# Fitting a nanobody to a Flavobacterium DUF2007 protein

The surface this nanobody covers on its target, a DUF2007 domain-containing protein from Flavobacterium, has three parts: a patch formed by helices, the exposed edge of a strand, and a loop bearing leucine and phenylalanine side chains.

Target sequence: MALVKVYSGSEIEVAPVKAVLEEAGINPVVKNNVQSATLAGFGSFGQAMELYVEGYEADKAKTLITNYIK

Starting nanobody: QVQLQESGGGLVQPGGSLRLSCAASGSDLHLYDAGWYRQAPGKQRELVAAITVFRRTDYADSVKGRFTISRDNAKNTVYLQMNSLKPEDTAVYYCTAESVFDGEIYWGQGTQVTVSS

Here is the predicted structure of the unmutated complex.
Amino acid sequence: MALVKVYSGSEIEVAPVKAVLEEAGINPVVKNNVQSATLAGFGSFGQAMELYVEGYEADKAKTLITNYIK
Amino acid sequence: QVQLQESGGGLVQPGGSLRLSCAASGSDLHLYDAGWYRQAPGKQRELVAAITVFRRTDYADSVKGRFTISRDNAKNTVYLQMNSLKPEDTAVYYCTAESVFDGEIYWGQGTQVTVSS
């Protein structure tokens, strides 16, 4: 069973994205990547929060997230 | 694969303004967090400003109140408005984009900003 990353964003922004997935019956795993110096984990600006889903759910999850971001 | 092209750099006097643009091709930027890094000679590259896919922004303390990052997803472009420029802002400025799905990071070639009296 392989978990696949489908979203990385700030702590504030991850909650509504997670809720979108849960409303569709997808239960993502939330990870906090405090070691990252990427844009999502930009040091004093914020912390990277990542959402992982089962591999078979990844395409649906990405579609839901894509539609939500717009 | 996204390709990033910066423009708008140049020479400006202290107190002046410049607007940098970062045009993307190859992919739609709306699924990317975007940012601007800068690197002065002999210094480490530093993140200056970032904007998420939800348009949440954050800035390095050294530029807060002077710089504004924004995005126009219809034009596939990210901007950095730089006001009240100081000699300390002299650097090569790089646009970056990071996929919200896989975290892959893409870089532009850089544009020189020089603030000199």

All structures and binding outcomes here are computed, and none has been tested by experiment. Numbering is sequential along each chain, without an antibody scheme. Mutations are always in the binder, and each mutant is compared with the parent, the best design so far.

## 1. D33L/V53I

D33 in CDR1 grazes target L39, while V53 in CDR2 rests against target I69. With D33L/V53I, predicted affinity falls, and the parent stays. No reliable pose emerges, so contacts cannot explain the loss.

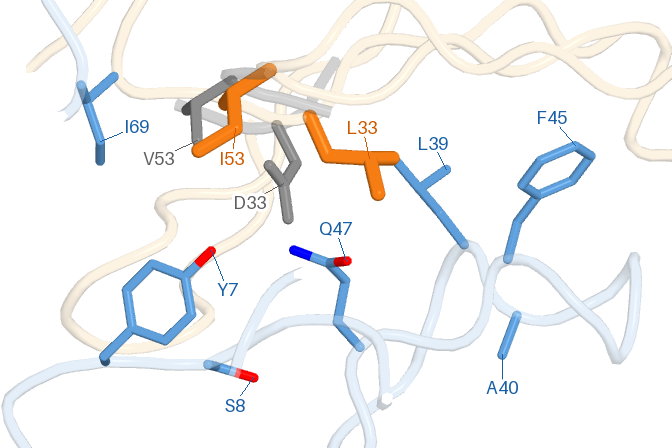
D33L/V53I near target L39 and I69, with old side chains gray, new ones orange and target residues blue. Only one of the repeated predictions is pictured each time, with dashes for its possible hydrogen bonds; a bond that most other predictions lack is treated as absent in the text.

## 2. E98L/V100K

In CDR3, E98 hydrogen-bonds to target T38 and the L39 backbone. V100 lies against target Y7 and pairs backbones with S8. Predicted affinity following E98L/V100K turns out about the same, so the parent stays.

In a shifted pose, L98 meets target F42 and Q47. K100 keeps the strand contacts and adds a salt bridge to target E13, which may offset the lost E98 bonds.

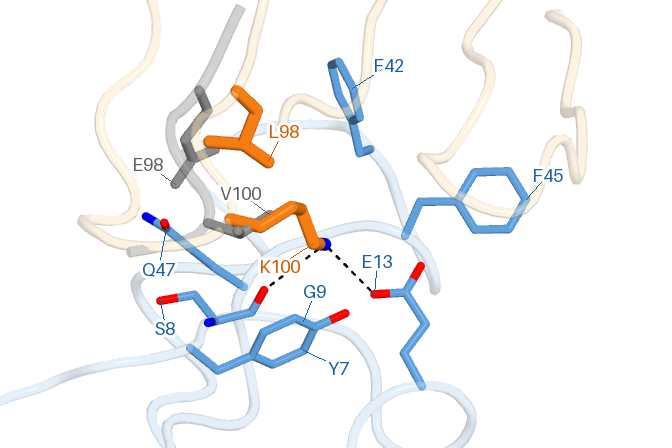
E98L/V100K with target Y7, S8, E13, F42 and Q47.

## 3. F54I/A97M

F54 in CDR2 sits among target E13, V17, Y68 and I69; A97 in CDR3 hardly reaches target L39. Compared with the parent, the mutant shows a large loss of predicted affinity and has no dependable pose. Isoleucine may fill the ring's site poorly, though A97M could contribute.

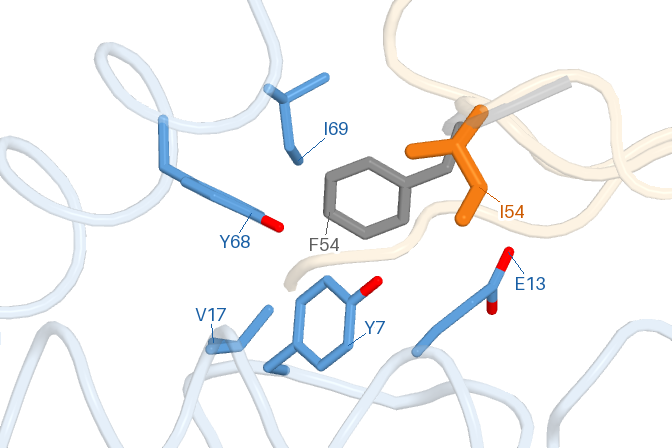
F54I among target E13, V17, Y68 and I69.

## 4. F54A/D58E

This pair removes the same ring and lengthens D58, a CDR2 residue touching target F45. Through F54A/D58E, predicted affinity falls sharply. The pose is again uncertain. An emptied site at position 54 is a plausible cause, but the two effects cannot be separated.

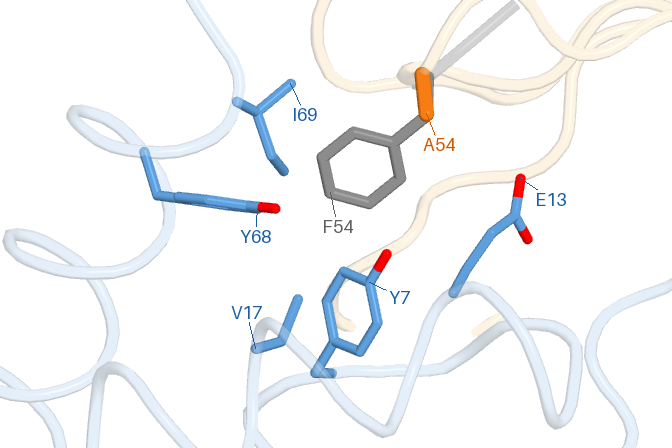
F54A among target E13, V17, Y68 and I69.

## 5. F101V

F101 in CDR3 leans on the target helix at K62 and I65. Predicted affinity following F101V turns out higher, and this mutant becomes the parent.

V101 only brushes the target, but binder D58 gains a hydrogen bond to the target S44 backbone, and binder T96 reaches target L39. A smaller side chain probably lets the whole binder settle, even though its D33 approaches the like-charged target E13.

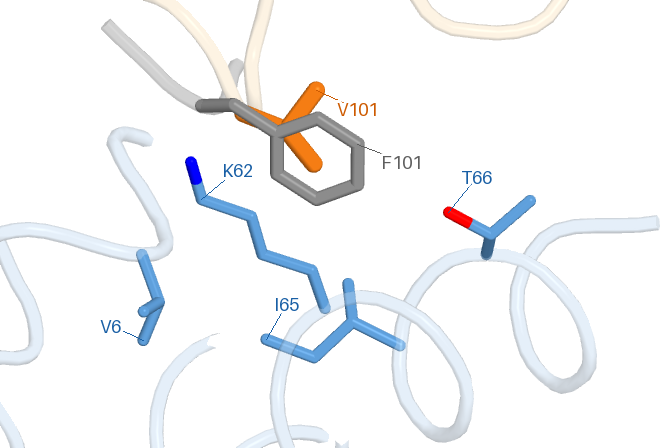
F101V beside target K62 and I65.

## 6. T57Y/E98W

T57 in CDR2 skims target F45; E98 touches target T38 and bonds to the L39 backbone. Relative to the parent, the mutant shows a large loss of predicted affinity.

Y57 remains peripheral, W98 engages target Q47 instead, and binder D33 and L47 lose target L39. The bulky indole probably disturbs the fit around this loop, although it is not tested alone.

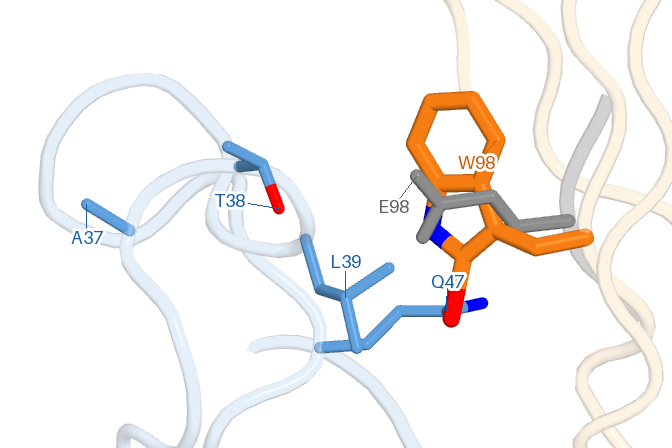
E98W near target T38, L39 and Q47.

## 7. H30F/D33H

In CDR1, H30 scarcely meets target I69, while D33 touches target L39 and lies near E13. With H30F/D33H, predicted affinity rises, and both mutations are carried forward.

F30 covers target T66, I69 and K70. H33 bonds to the target S8 backbone and contacts G9 and L39. Added nonpolar burial and relief of charge repulsion may both help.

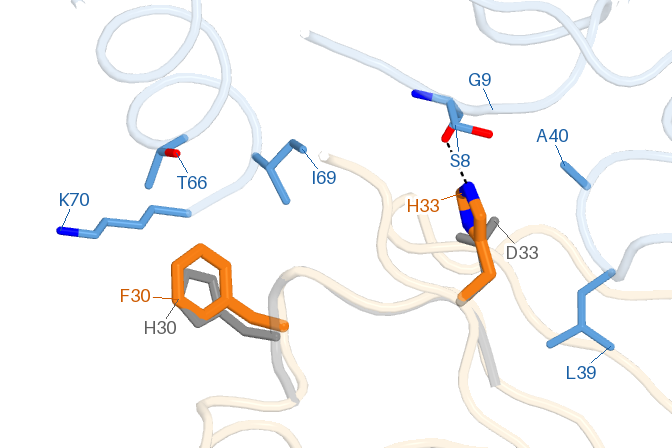
H30F/D33H with target S8, G9, L39, T66, I69 and K70.

## 8. D58L

D58 now lies against target F42 and F45 and hydrogen-bonds to both the side chain and backbone of S44. Predicted affinity following D58L turns out much lower. Leucine keeps only the F45 contact. Despite its aromatic neighbors, this position appears to need the carboxylate's hydrogen bonds.

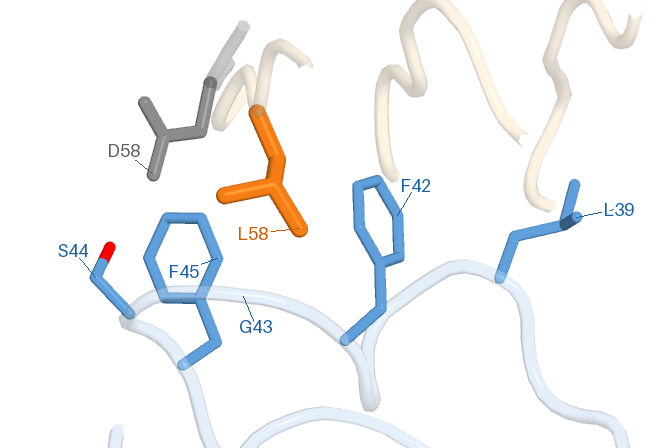
D58L beside target F42, S44 and F45.

## 9. L31S

L31 in CDR1 nestles against target T66 and I69. Compared with the parent, the L31S binder shows a large loss of predicted affinity. Serine only grazes I69, and is probably too short and polar to cover this helix face.

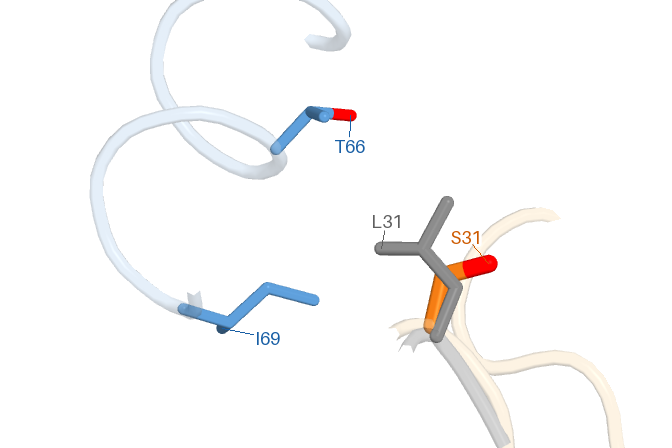
L31S facing target T66 and I69.

## 10. A34M/F54T

A34 in CDR1 brushes target L39, and F54 spans target E13, V17, Y68 and I69. Through A34M/F54T, predicted affinity drops steeply.

M34 stays marginal. T54 hydrogen-bonds to E13 but loses the other three partners, while binder F30 and L31 each lose a helix contact. One polar bond seems a poor exchange for that packing, though A34M may share responsibility.

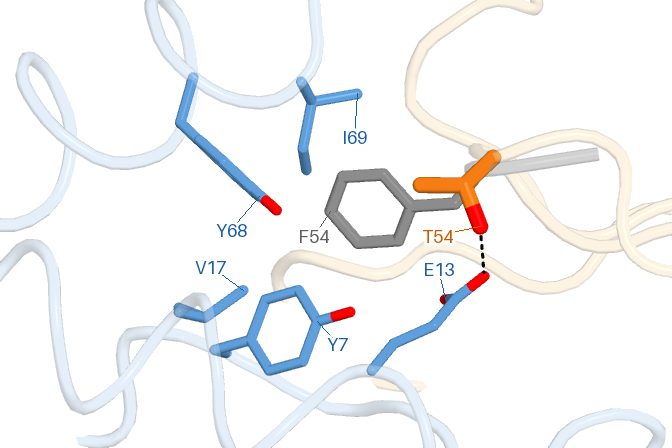
F54T among target E13, V17, Y68 and I69.

## 11. F54Q

Here F54, with its four target partners, changes alone. Predicted affinity following F54Q turns out lower. Glutamine touches only target E13, suggesting that the ring's value lies in its nonpolar contacts with V17, Y68 and I69.

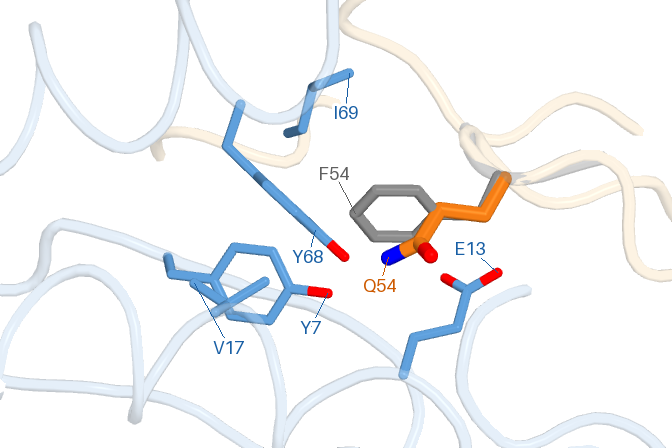
F54Q among target E13, V17, Y68 and I69.

## 12. F54Y

This mutation adds a hydroxyl to the ring in that same site. Against the parent, the F54Y binder shows a large loss of predicted affinity. Tyrosine retains target E13, Y68 and I69 but loses V17. The hydroxyl may be hard to accommodate there, since burying an unpaired polar group is costly.

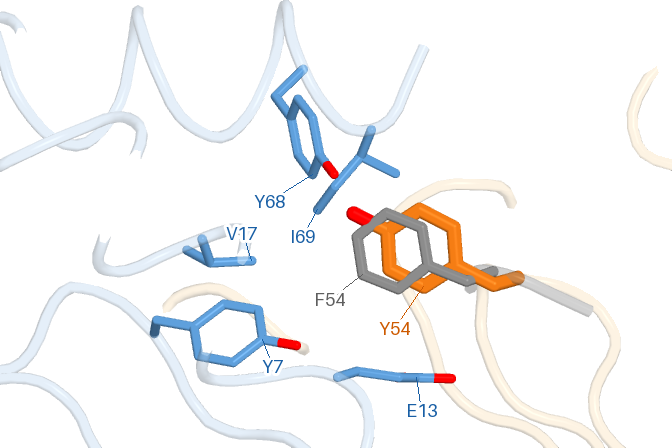
F54Y among target E13, V17, Y68 and I69.

## 13. F30L/D102E

F30 covers target T66, I69 and K70, and the backbone of D102 in CDR3 bonds to target K5. With F30L/D102E, predicted affinity falls. L30 misses T66 and E102 loses the K5 bond; either loss could be responsible.

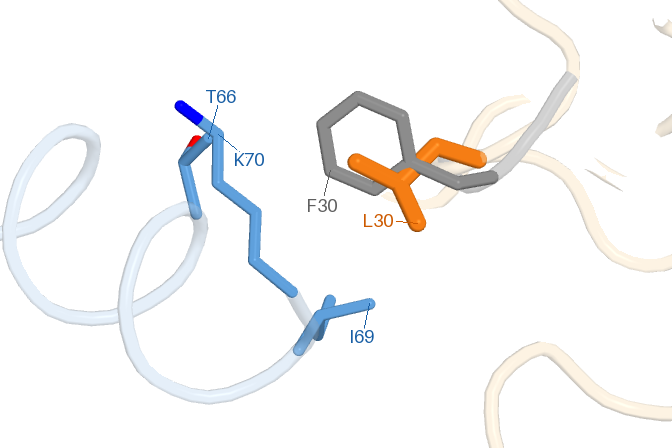
F30L beside target T66, I69 and K70.

## 14. S99F/V101L

In CDR3, S99 skims target S8, and V101 now rests on target K62. Predicted affinity following S99F/V101L turns out higher, giving a new parent.

L101 reaches both K62 and I65, while F99 makes no lasting target contact. Binder E98 gains bonds to target S8 and the A40 backbone. Leucine may offer reach without a ring's bulk, but F99 could also help by shaping CDR3.

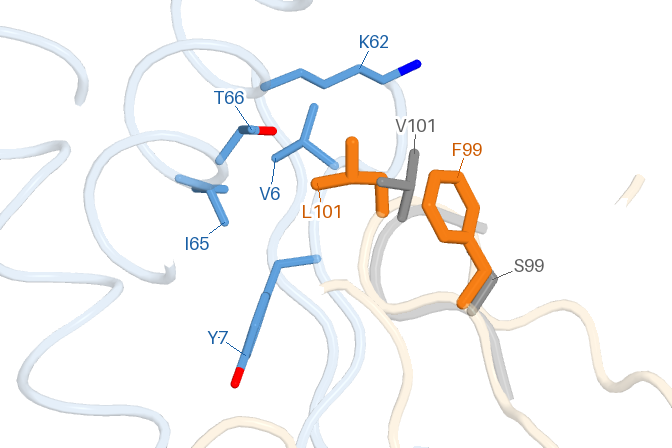
S99F/V101L with target Y7, K62 and I65.

## 15. H33T/Y59L

H33 bonds to the target S8 backbone and touches G9 and L39; Y59 in CDR2 grazes target F42. Compared with the parent, the mutant shows essentially no change in predicted affinity and is not kept. T33 retains only L39 and L59 remains peripheral, so the histidine's bond appears dispensable.

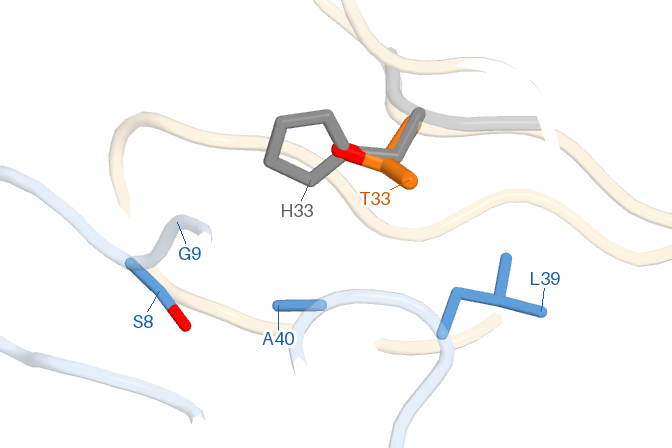
H33T near target S8, G9 and L39.

## 16. H33F

The same histidine, between the target's strand and loop, becomes phenylalanine. With H33F, predicted affinity holds steady, and the parent stays. F33 contacts target G9, S10, L39 and A40. This broader packing may balance the loss of the S8 bond and of contacts elsewhere.

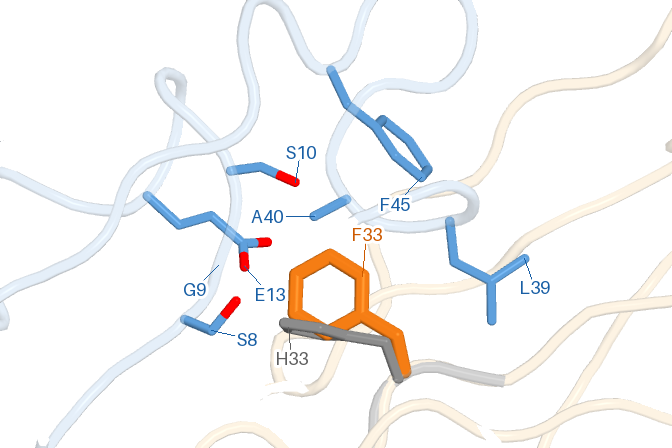
H33F near target G9, S10, L39 and A40.

## 17. T52K/D58S

In CDR2, T52 bonds to target E13 and D58 to target S44, and both touch F45. Predicted affinity following T52K/D58S turns out lower.

K52 bonds to the target A40 and F42 backbone, forming no salt bridge with E13, and S58 also bonds to the F42 backbone. These apparently fail to replace the original bonds and F45 packing.

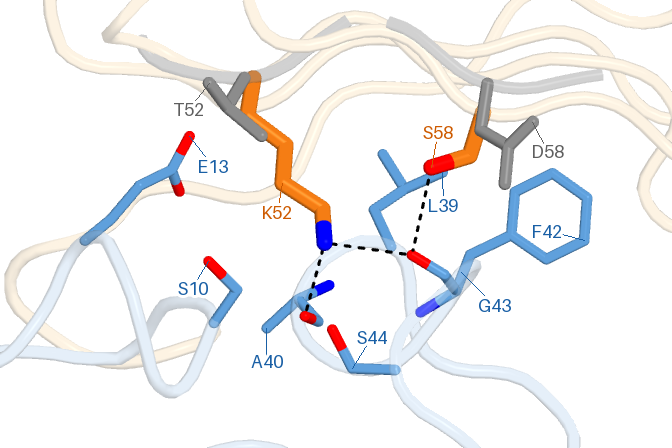
T52K/D58S with target E13, A40, F42 and S44.

## 18. A50F

A50 in CDR2 lies against target F42 and F45. Relative to the parent, the A50F binder shows a loss of predicted affinity. F50 touches both rings, but the pose shifts and binder H33 and L47 lose target L39. The extra bulk probably displaces an already close fit.

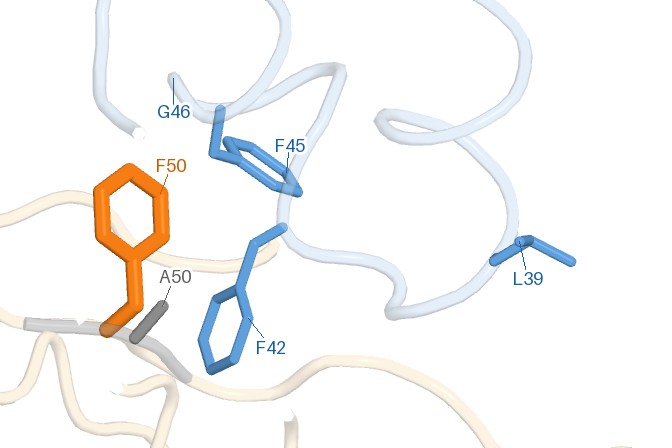
A50F against target L39, F42 and F45.

## 19. A97V/E98I

A97 brushes target L39, while E98 bonds to target S8 and the backbone of L39 and A40. Through A97V/E98I, predicted affinity falls.

The pose shifts, V97 makes no stable contact, and I98 moves to target F42 and Q47. The lost hydrogen bonds are a likely cause; mutant 2 tolerates a similar move, but there K100 may compensate.

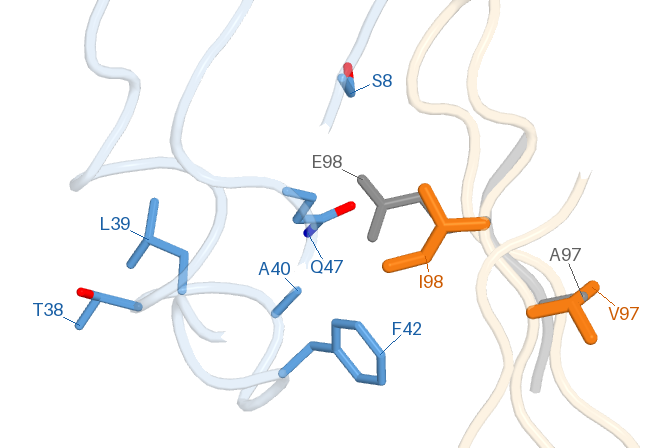
A97V/E98I with target S8, L39, A40, F42 and Q47.

## What the target wants from a binder

The best design is mutant 14, which carries H30F/D33H/S99F/F101L relative to the start. It is predicted to bind far better than the starting nanobody, with a confidently modelled interface.

Final sequence: QVQLQESGGGLVQPGGSLRLSCAASGSDLFLYHAGWYRQAPGKQRELVAAITVFRRTDYADSVKGRFTISRDNAKNTVYLQMNSLKPEDTAVYYCTAEFVLDGEIYWGQGTQVTVSS

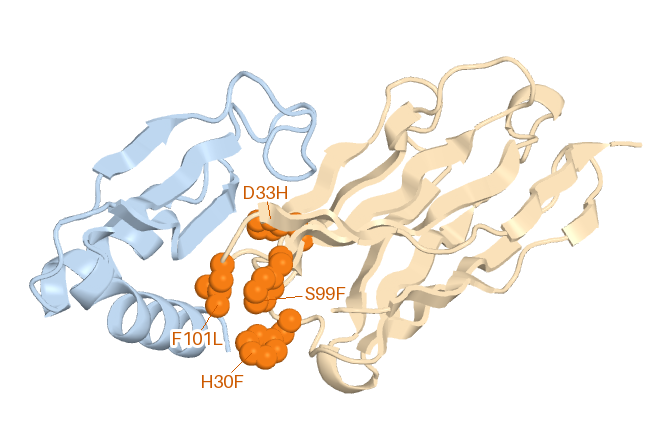
The final complex, with the target pale blue, the binder pale orange and side chains that differ from the start as orange spheres.

On the helices, the predictions favor nonpolar side chains of suitable size: F54 against target V17, Y68 and I69, F30 and L31 over target T66 and I69, and an aliphatic residue at 101 beside target K62 and I65.

Along the strand and loop, they favor well-placed hydrogen bonds: D58 to target S44, E98 to target S8 and the L39 and A40 backbone, and the backbone of position 100 to target S8. Nearby, T52 bonds to target E13, while small A50 and framework L47 accommodate target F42. Position 33 accepts histidine, threonine or phenylalanine.

The predictions argue against replacing F54, even with tyrosine, making position 31 small and polar, adding bulk at 50, or giving up the carboxylates at 58 and 98 without compensation.